# Minibinder variants against a DMP19 domain protein

A phenylalanine on a loop stands out in an otherwise mostly helical site, rich in tyrosines and acidic residues, on the bacterial DNA mimic protein DMP19 C-terminal domain-containing protein. A 73-residue minibinder was varied against this site. All structures were predicted, and each effect came from comparing modelled interfaces rather than from measurement.

Target sequence: MEKMTNIIVSDLSFDSKDEYDIIRSNISFINLLLEEGADEELVYEDAFLSYYVDYYDSEYKNGDFSQYVYNSGWNTVINDMVAKGLAKIGATEHLAHFRKMVAVAESLPDEEMSTFLNSQYFGTNNLRDSLNDKGFYDIDEDIMLLNARWLRNHSNLRVLSIDEMFVEAERLLGKHIDRE

Starting binder, the first working design: MINPYLDMFAHALSIVLPEKGDELSEEVKRVLEKLKAAETFREVRKIMRENPEEAEILIRKIEELGFRVYTGE

Here is the predicted structure of the unmutated complex.
């Protein structure tokens, strides 16, 4: 795989009235590369920052910080990407909240964290509930909007047709992609 | 690496039977199990394309539970 050096989104997503669509298009391009066997280290970092910021935002909105911890597998690399991404998009209050919640999770003994990650997430789970914090919803910054606007204004943004995105993915991967 | 968005979708699907199972036909339940077993968004898109009405019912039920999901559009 060649090194990806741009954020790549569809013309349809860029022209869309739905602010989330540009984020979704970047996610779709990255997921296409990864599913076709791309090395994560070759994905453009700023594209991945948007990817993981949206992942954090989505997991938090679906099941609070505990769901982010559980589904991410409590991964230091992902945590670093989320923190860096929140800083880059200007979500400074959300970054402070994220760092607070990371510190809470880091305060847990390794055995308790391991047990949580290997347990059933749903149902009664006291550790899950201790990792949740509704203060997220009191923060005035809108992660989705900041993320979308950051992408739109990014100097390395490339806007392509869907067909051109597949051509670019094939070029980066050095192989044919079956679109079926 | 595990695809985080696919895990998020599978997580949301895992709650549909416990919360909404009485509202699902056997055919919708069968599609639910296929979607939970998918290992790529290519597989997810294929299942949804082949079962469009069942997939729409499942996405609606996920949204009624308050979840946001990425389905590989």

## Trial 1: Asn3Phe

Binder Asn3, in the loop before helix 1, hydrogen-bonded to target Asn31. With phenylalanine there, computed binding went down. The ring lay against target Leu34 and Glu35, which apparently did not repay the lost hydrogen bond.

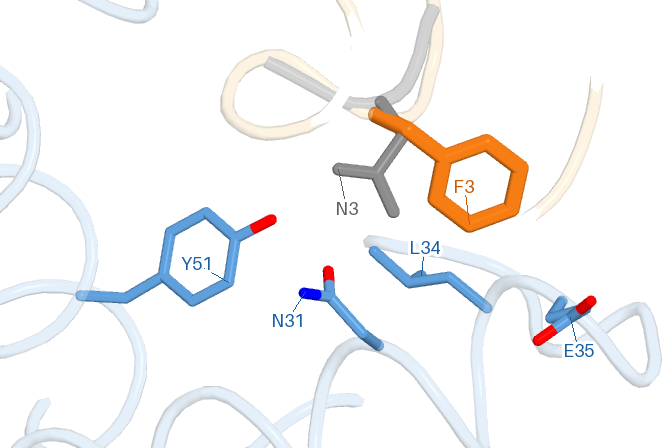
Asn3Phe near target Asn31, Leu34 and Glu35, with the old side chain gray, the new one orange and target residues blue. Each close-up shows one of several predicted models, with close polar atoms joined by dashes; some don't hold up in repeat predictions, and the text doesn't count them.

## Trial 2: Asp7Arg

Asp7, on binder helix 1, only grazed target Asn71. Arginine sent computed binding up sharply and entered the working design. It rested against Asn71 and hydrogen-bonded to the backbone of target Tyr70 and Asn71, while binder Asn3 gained a bond to target Tyr51. The long side chain probably helped by donating hydrogen bonds to backbone carbonyls, which aspartate cannot do.

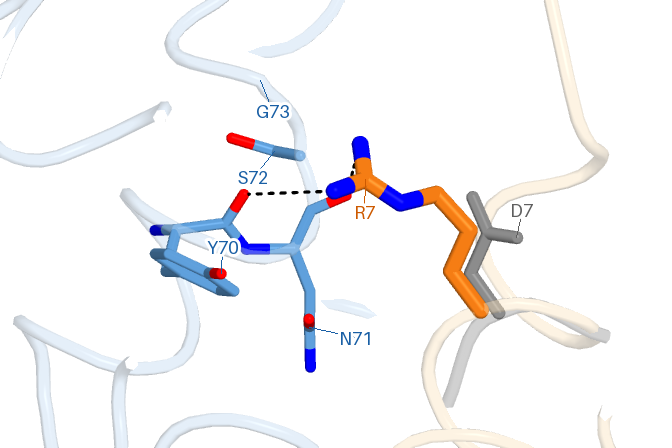
Asp7Arg beside target Tyr70, Asn71, Ser72 and Gly73.

## Trial 3: His11Ile/Arg42Asp

Binder His11, on helix 1, hydrogen-bonded to target Gln67 and Asn71 amid target Tyr70, Tyr121 and Phe122. Binder Arg42, on helix 3, formed a salt bridge with target Glu36 and a backbone hydrogen bond to Glu35. Computed binding went down steeply, and the pair was discarded. The binder could not be placed reliably, so no new contacts could be read. Charge repulsion at Glu36 and a poor fit of branched isoleucine were both plausible, but neither mutation was tested alone.

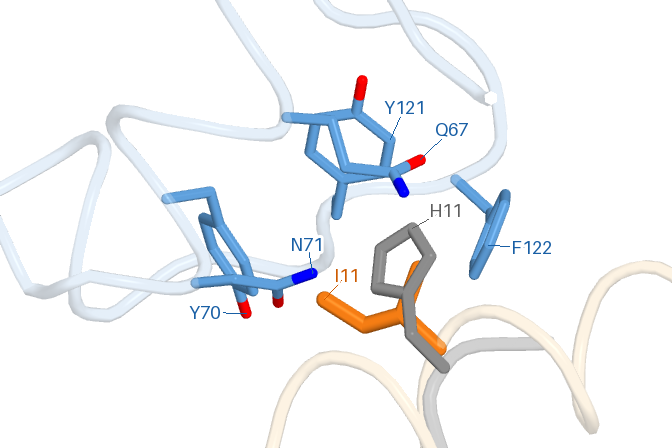
His11Ile among target Gln67, Tyr70, Asn71, Tyr121 and Phe122.

## Trial 4: Tyr5Arg

Tyr5, on binder helix 1, nestled against target Ile27, Tyr51 and Tyr55, hydrogen-bonding to Asp54 and to the backbone of both tyrosines. The mutation brought computed binding down. Arginine kept those neighbours and formed a salt bridge with Asp54, but lost the bond to the Tyr55 backbone. This aromatic pocket seemed to suit a ring better than a flexible, charged chain.

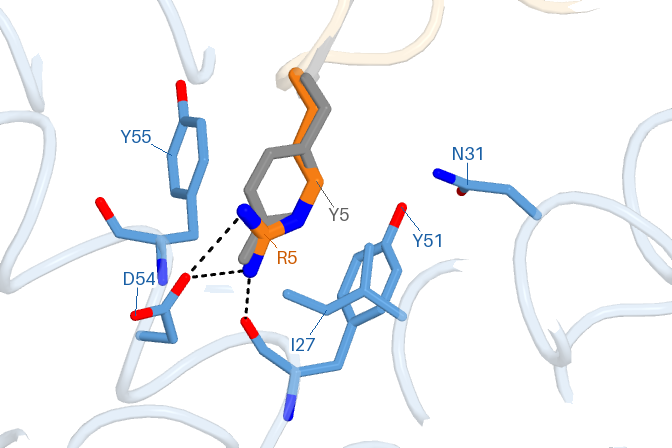
Tyr5Arg with target Ile27, Tyr51, Asp54 and Tyr55.

## Trial 5: Ile15Glu/Phe67Leu

Ile15, on binder helix 1, touched target Phe122, and Phe67, in a binder loop, touched target Asn62. Computed binding went up, and both mutations were carried forward. Each new residue kept the same partner, while binder Arg68 gained a hydrogen bond to target Ser58 and contact with Ser58 and Lys61. The loop may have settled more closely, though neither mutation could be credited separately.

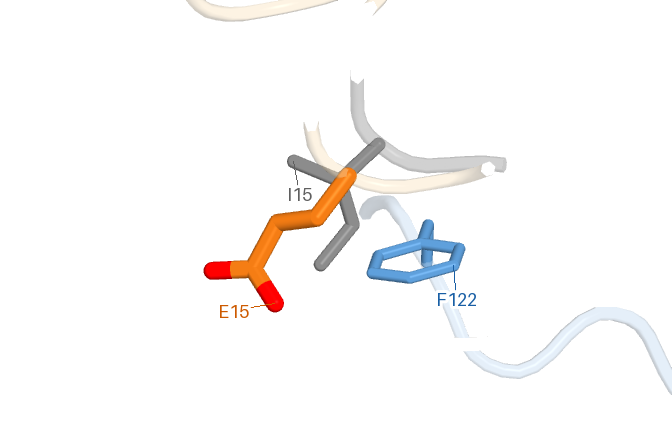
Ile15Glu next to target Phe122.

## Trial 6: Met8Val

Binder Met8 reached from helix 1 to target Ser58 and Glu59. When valine replaced it, computed binding went down. Valine touched target Tyr55 and Glu59 but not Ser58; binder His11 also lost its packing against target Asn71, and binder Arg68 its bond to Ser58. A short, branched side chain probably filled this space less well.

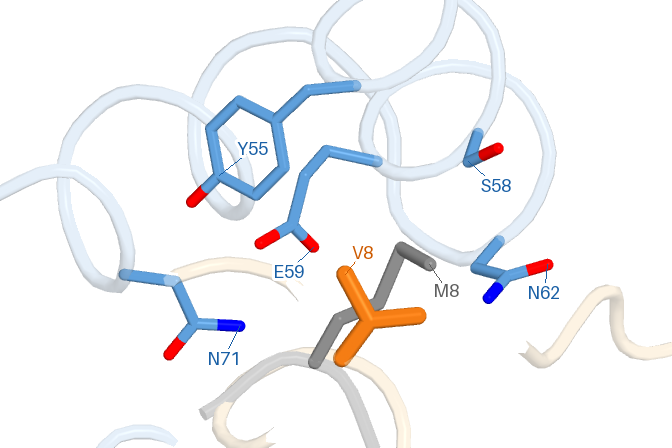
Met8Val near target Tyr55, Ser58 and Glu59.

## Trial 7: Arg49His

Arg49, on binder helix 3, made only marginal contact with target Glu180. Histidine left computed binding about level and was not kept. It found no stable partner, suggesting that this position contributed little.

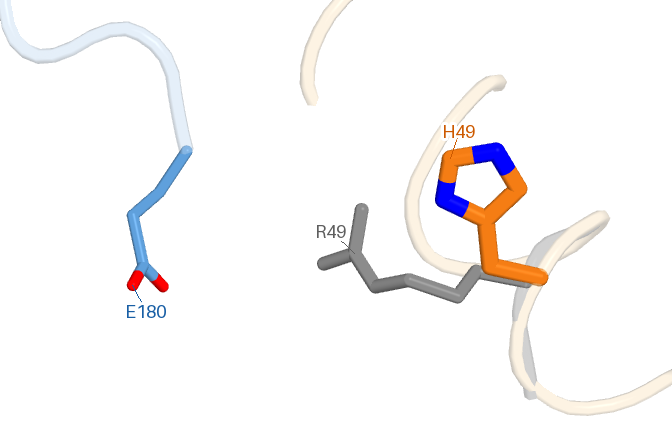
Arg49His and target Glu180.

## Trial 8: Arg49Gln

The same binder arginine, just brushing target Glu180, was changed to glutamine. Computed binding hardly moved, so Arg49 stayed. Glutamine made no lasting target contact either. Binder Arg68 lost its salt bridge with target Asp57, apparently at little cost.

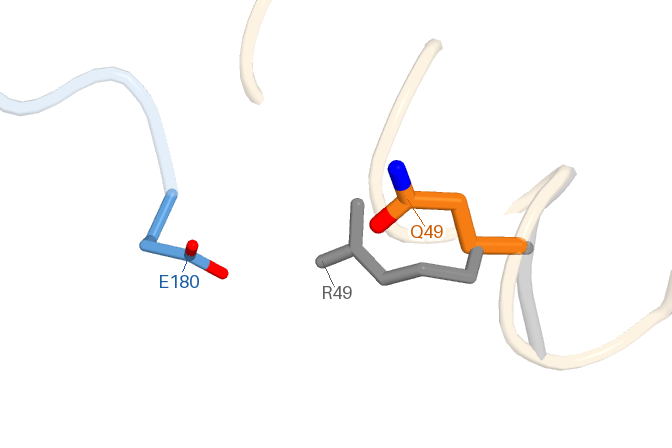
Arg49Gln and target Glu180.

## Trial 9: Phe41Asp/Leu67Gln

Phe41, on binder helix 3, lay against target Asn31 and Glu35, with its backbone hydrogen-bonded to the latter; binder Leu67 touched target Asn62. Together the mutations took computed binding down. Asp41 put a negative charge near Glu35, and binder Asn3 lost its hydrogen bonds, whereas Gln67 kept its contact and added a bond to the Asn62 backbone. Repulsion and the missing ring seemed the likelier causes, although the effects were not separated.

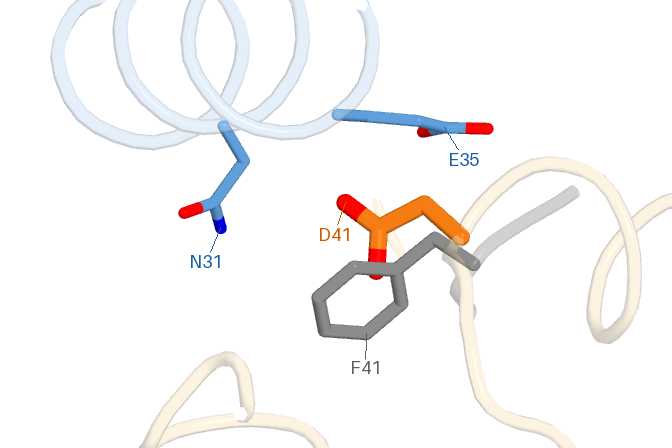
Phe41Asp beside target Asn31 and Glu35.

## Trial 10: His11Leu

In the working design, His11 hydrogen-bonded to target Gln67 and Asn71 and touched Tyr121 and Phe122. Computed binding was essentially unchanged with leucine, which was not adopted. Leucine kept contact with Gln67, Tyr121 and Phe122 without hydrogen bonds, so nonpolar packing could apparently stand in for them.

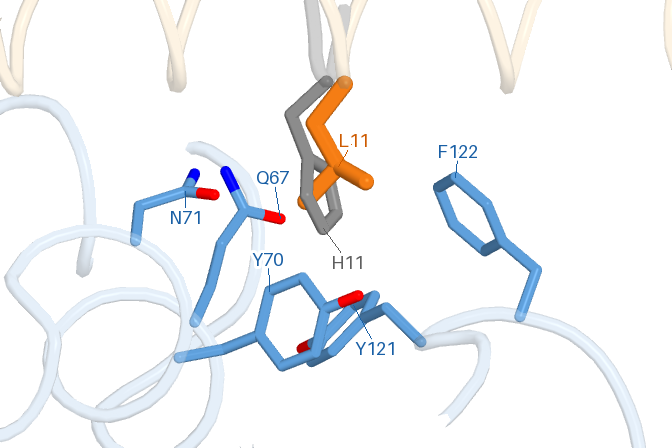
His11Leu among target Gln67, Asn71, Tyr121 and Phe122.

## Trial 11: Glu15Ser

Binder Glu15 leaned on target Phe122. Shortening it to serine made little difference to computed binding, and glutamate remained. Serine still touched the ring, suggesting that neither length nor charge was needed here.

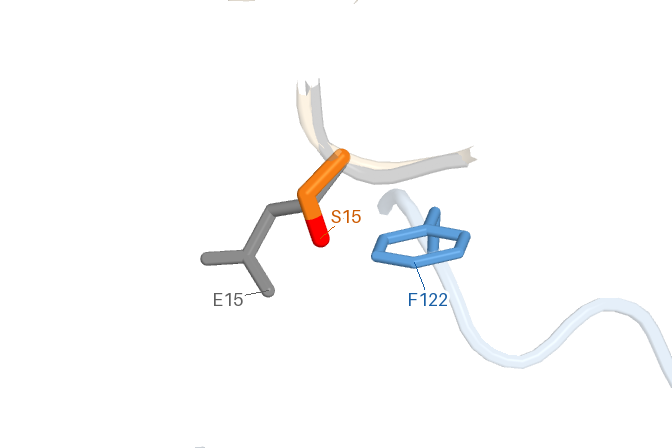
Glu15Ser next to target Phe122.

## Trial 12: Arg68Leu

Binder loop residue Arg68 formed salt bridges with target Asp54 and Asp57, hydrogen-bonded to Ser58 and, through its backbone, to Asn62, and lay against the positively charged Lys61. Computed binding held about steady with leucine, and arginine was retained. Leucine preserved the backbone bond and the packing against Ser58 and Lys61. Relief of repulsion may have offset the lost salt bridges, or they may have been worth little.

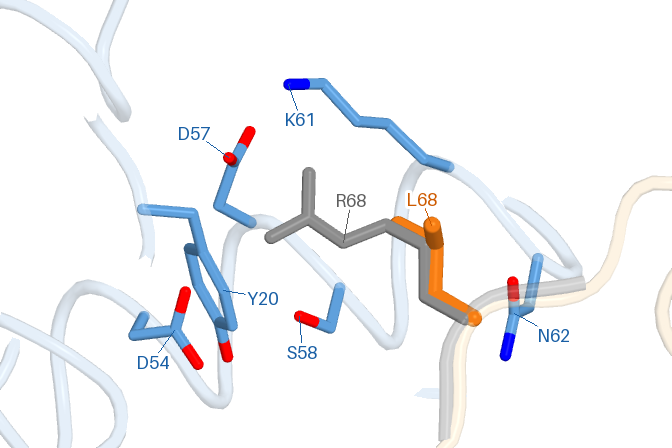
Arg68Leu with target Asp54, Asp57, Ser58, Lys61 and Asn62.

## Trial 13: His11Phe

Binder His11, the hydrogen-bond partner of target Gln67 and Asn71, was next exchanged for phenylalanine. There was no appreciable shift in computed binding, and the working design stood. The larger ring touched both residues as well as target Tyr70, Tyr121 and Phe122, probably trading polar bonds for packing about evenly.

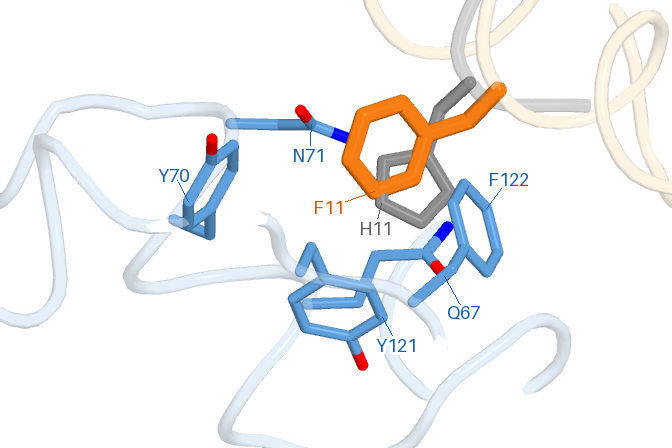
His11Phe among target Gln67, Tyr70, Asn71, Tyr121 and Phe122.

## Trial 14: His11Met

Methionine took the place of binder His11 between the same target amides and aromatic rings. Computed binding again stayed about the same, leaving histidine in place. Methionine reached the same residues as phenylalanine had, implying that this pocket did not require a ring.

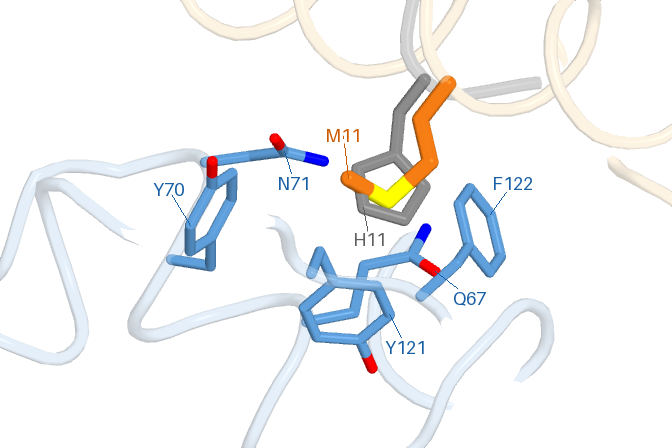
His11Met among target Gln67, Tyr70, Asn71, Tyr121 and Phe122.

## Trial 15: Tyr5Gln/His11Phe

This trial changed binder Tyr5, which contacted target Ile27, Tyr51, Asp54 and Tyr55, along with binder His11 in its pocket by target Gln67. Computed binding went down, and neither mutation was kept. Gln5 hydrogen-bonded to target Asn31 and still touched both tyrosines, but lost Ile27 and the original hydrogen bonds. Phe11 packed as it had alone, when it was neutral, so the loss of Tyr5 was the likely cause.

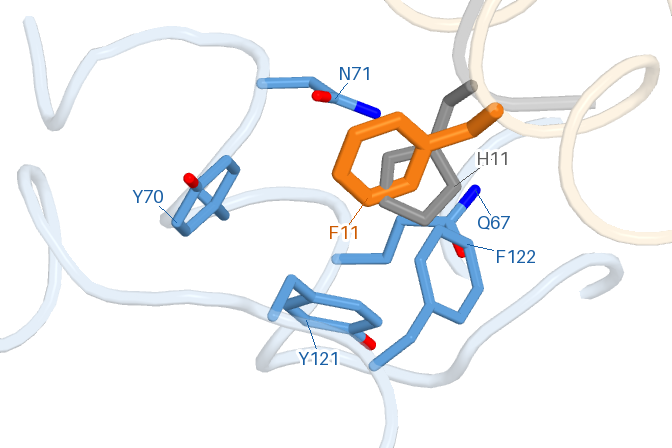
His11Phe, one of the paired mutations, with target Gln67, Tyr70, Asn71, Tyr121 and Phe122.

## Trial 16: Pro18Glu

Pro18, on binder helix 1, had no consistent contact with the target. With glutamate, computed binding went up, and the mutation joined the working design. Glu18 lay against target Phe122, alongside binder Ser14 and Glu15. It formed no salt bridge, so the gain may have come from added packing or from relieving the helix of a proline.

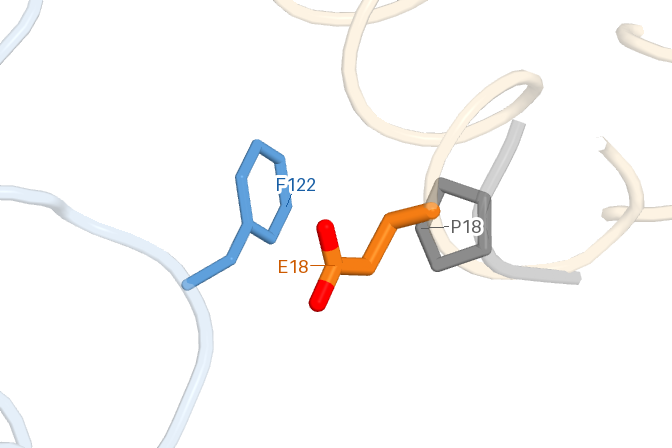
Pro18Glu next to target Phe122.

## The final design and the target's preferences

The best design overall carried Asp7Arg/Ile15Glu/Pro18Glu/Phe67Leu. Its computed binding was far above that of the start, and its interface was predicted with confidence.

Final sequence: MINPYLRMFAHALSEVLEEKGDELSEEVKRVLEKLKAAETFREVRKIMRENPEEAEILIRKIEELGLRVYTGE

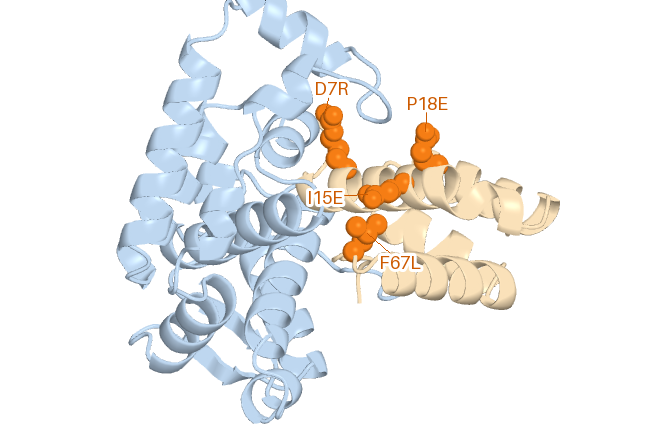
The final complex, with the target pale blue, the binder pale orange and side chains that differ from the start as orange spheres.

The predictions favored an interface built on binder helix 1: tyrosine at position 5 against target Ile27, Tyr51 and Tyr55, arginine at 7 reaching the backbone of target Tyr70 and Asn71, and the long methionine at 8. Beside target Phe122, they preferred glutamate to proline at binder position 18. Outside this helix, they favored a hydrogen-bonding asparagine at 3 and, on evidence from paired mutations only, phenylalanine at 41, arginine at 42 and leucine at 67.

Other binder positions were more permissive. Position 11 accepted histidine, leucine, phenylalanine or methionine, 15 took glutamate or serine, 68 took arginine or leucine, and 49 mattered little. The predictions argued against removing the ring at 5, shortening 8 or placing a bulky nonpolar residue at 3, and, less certainly, against isoleucine at 11 or acidic side chains facing target Glu35 and Glu36.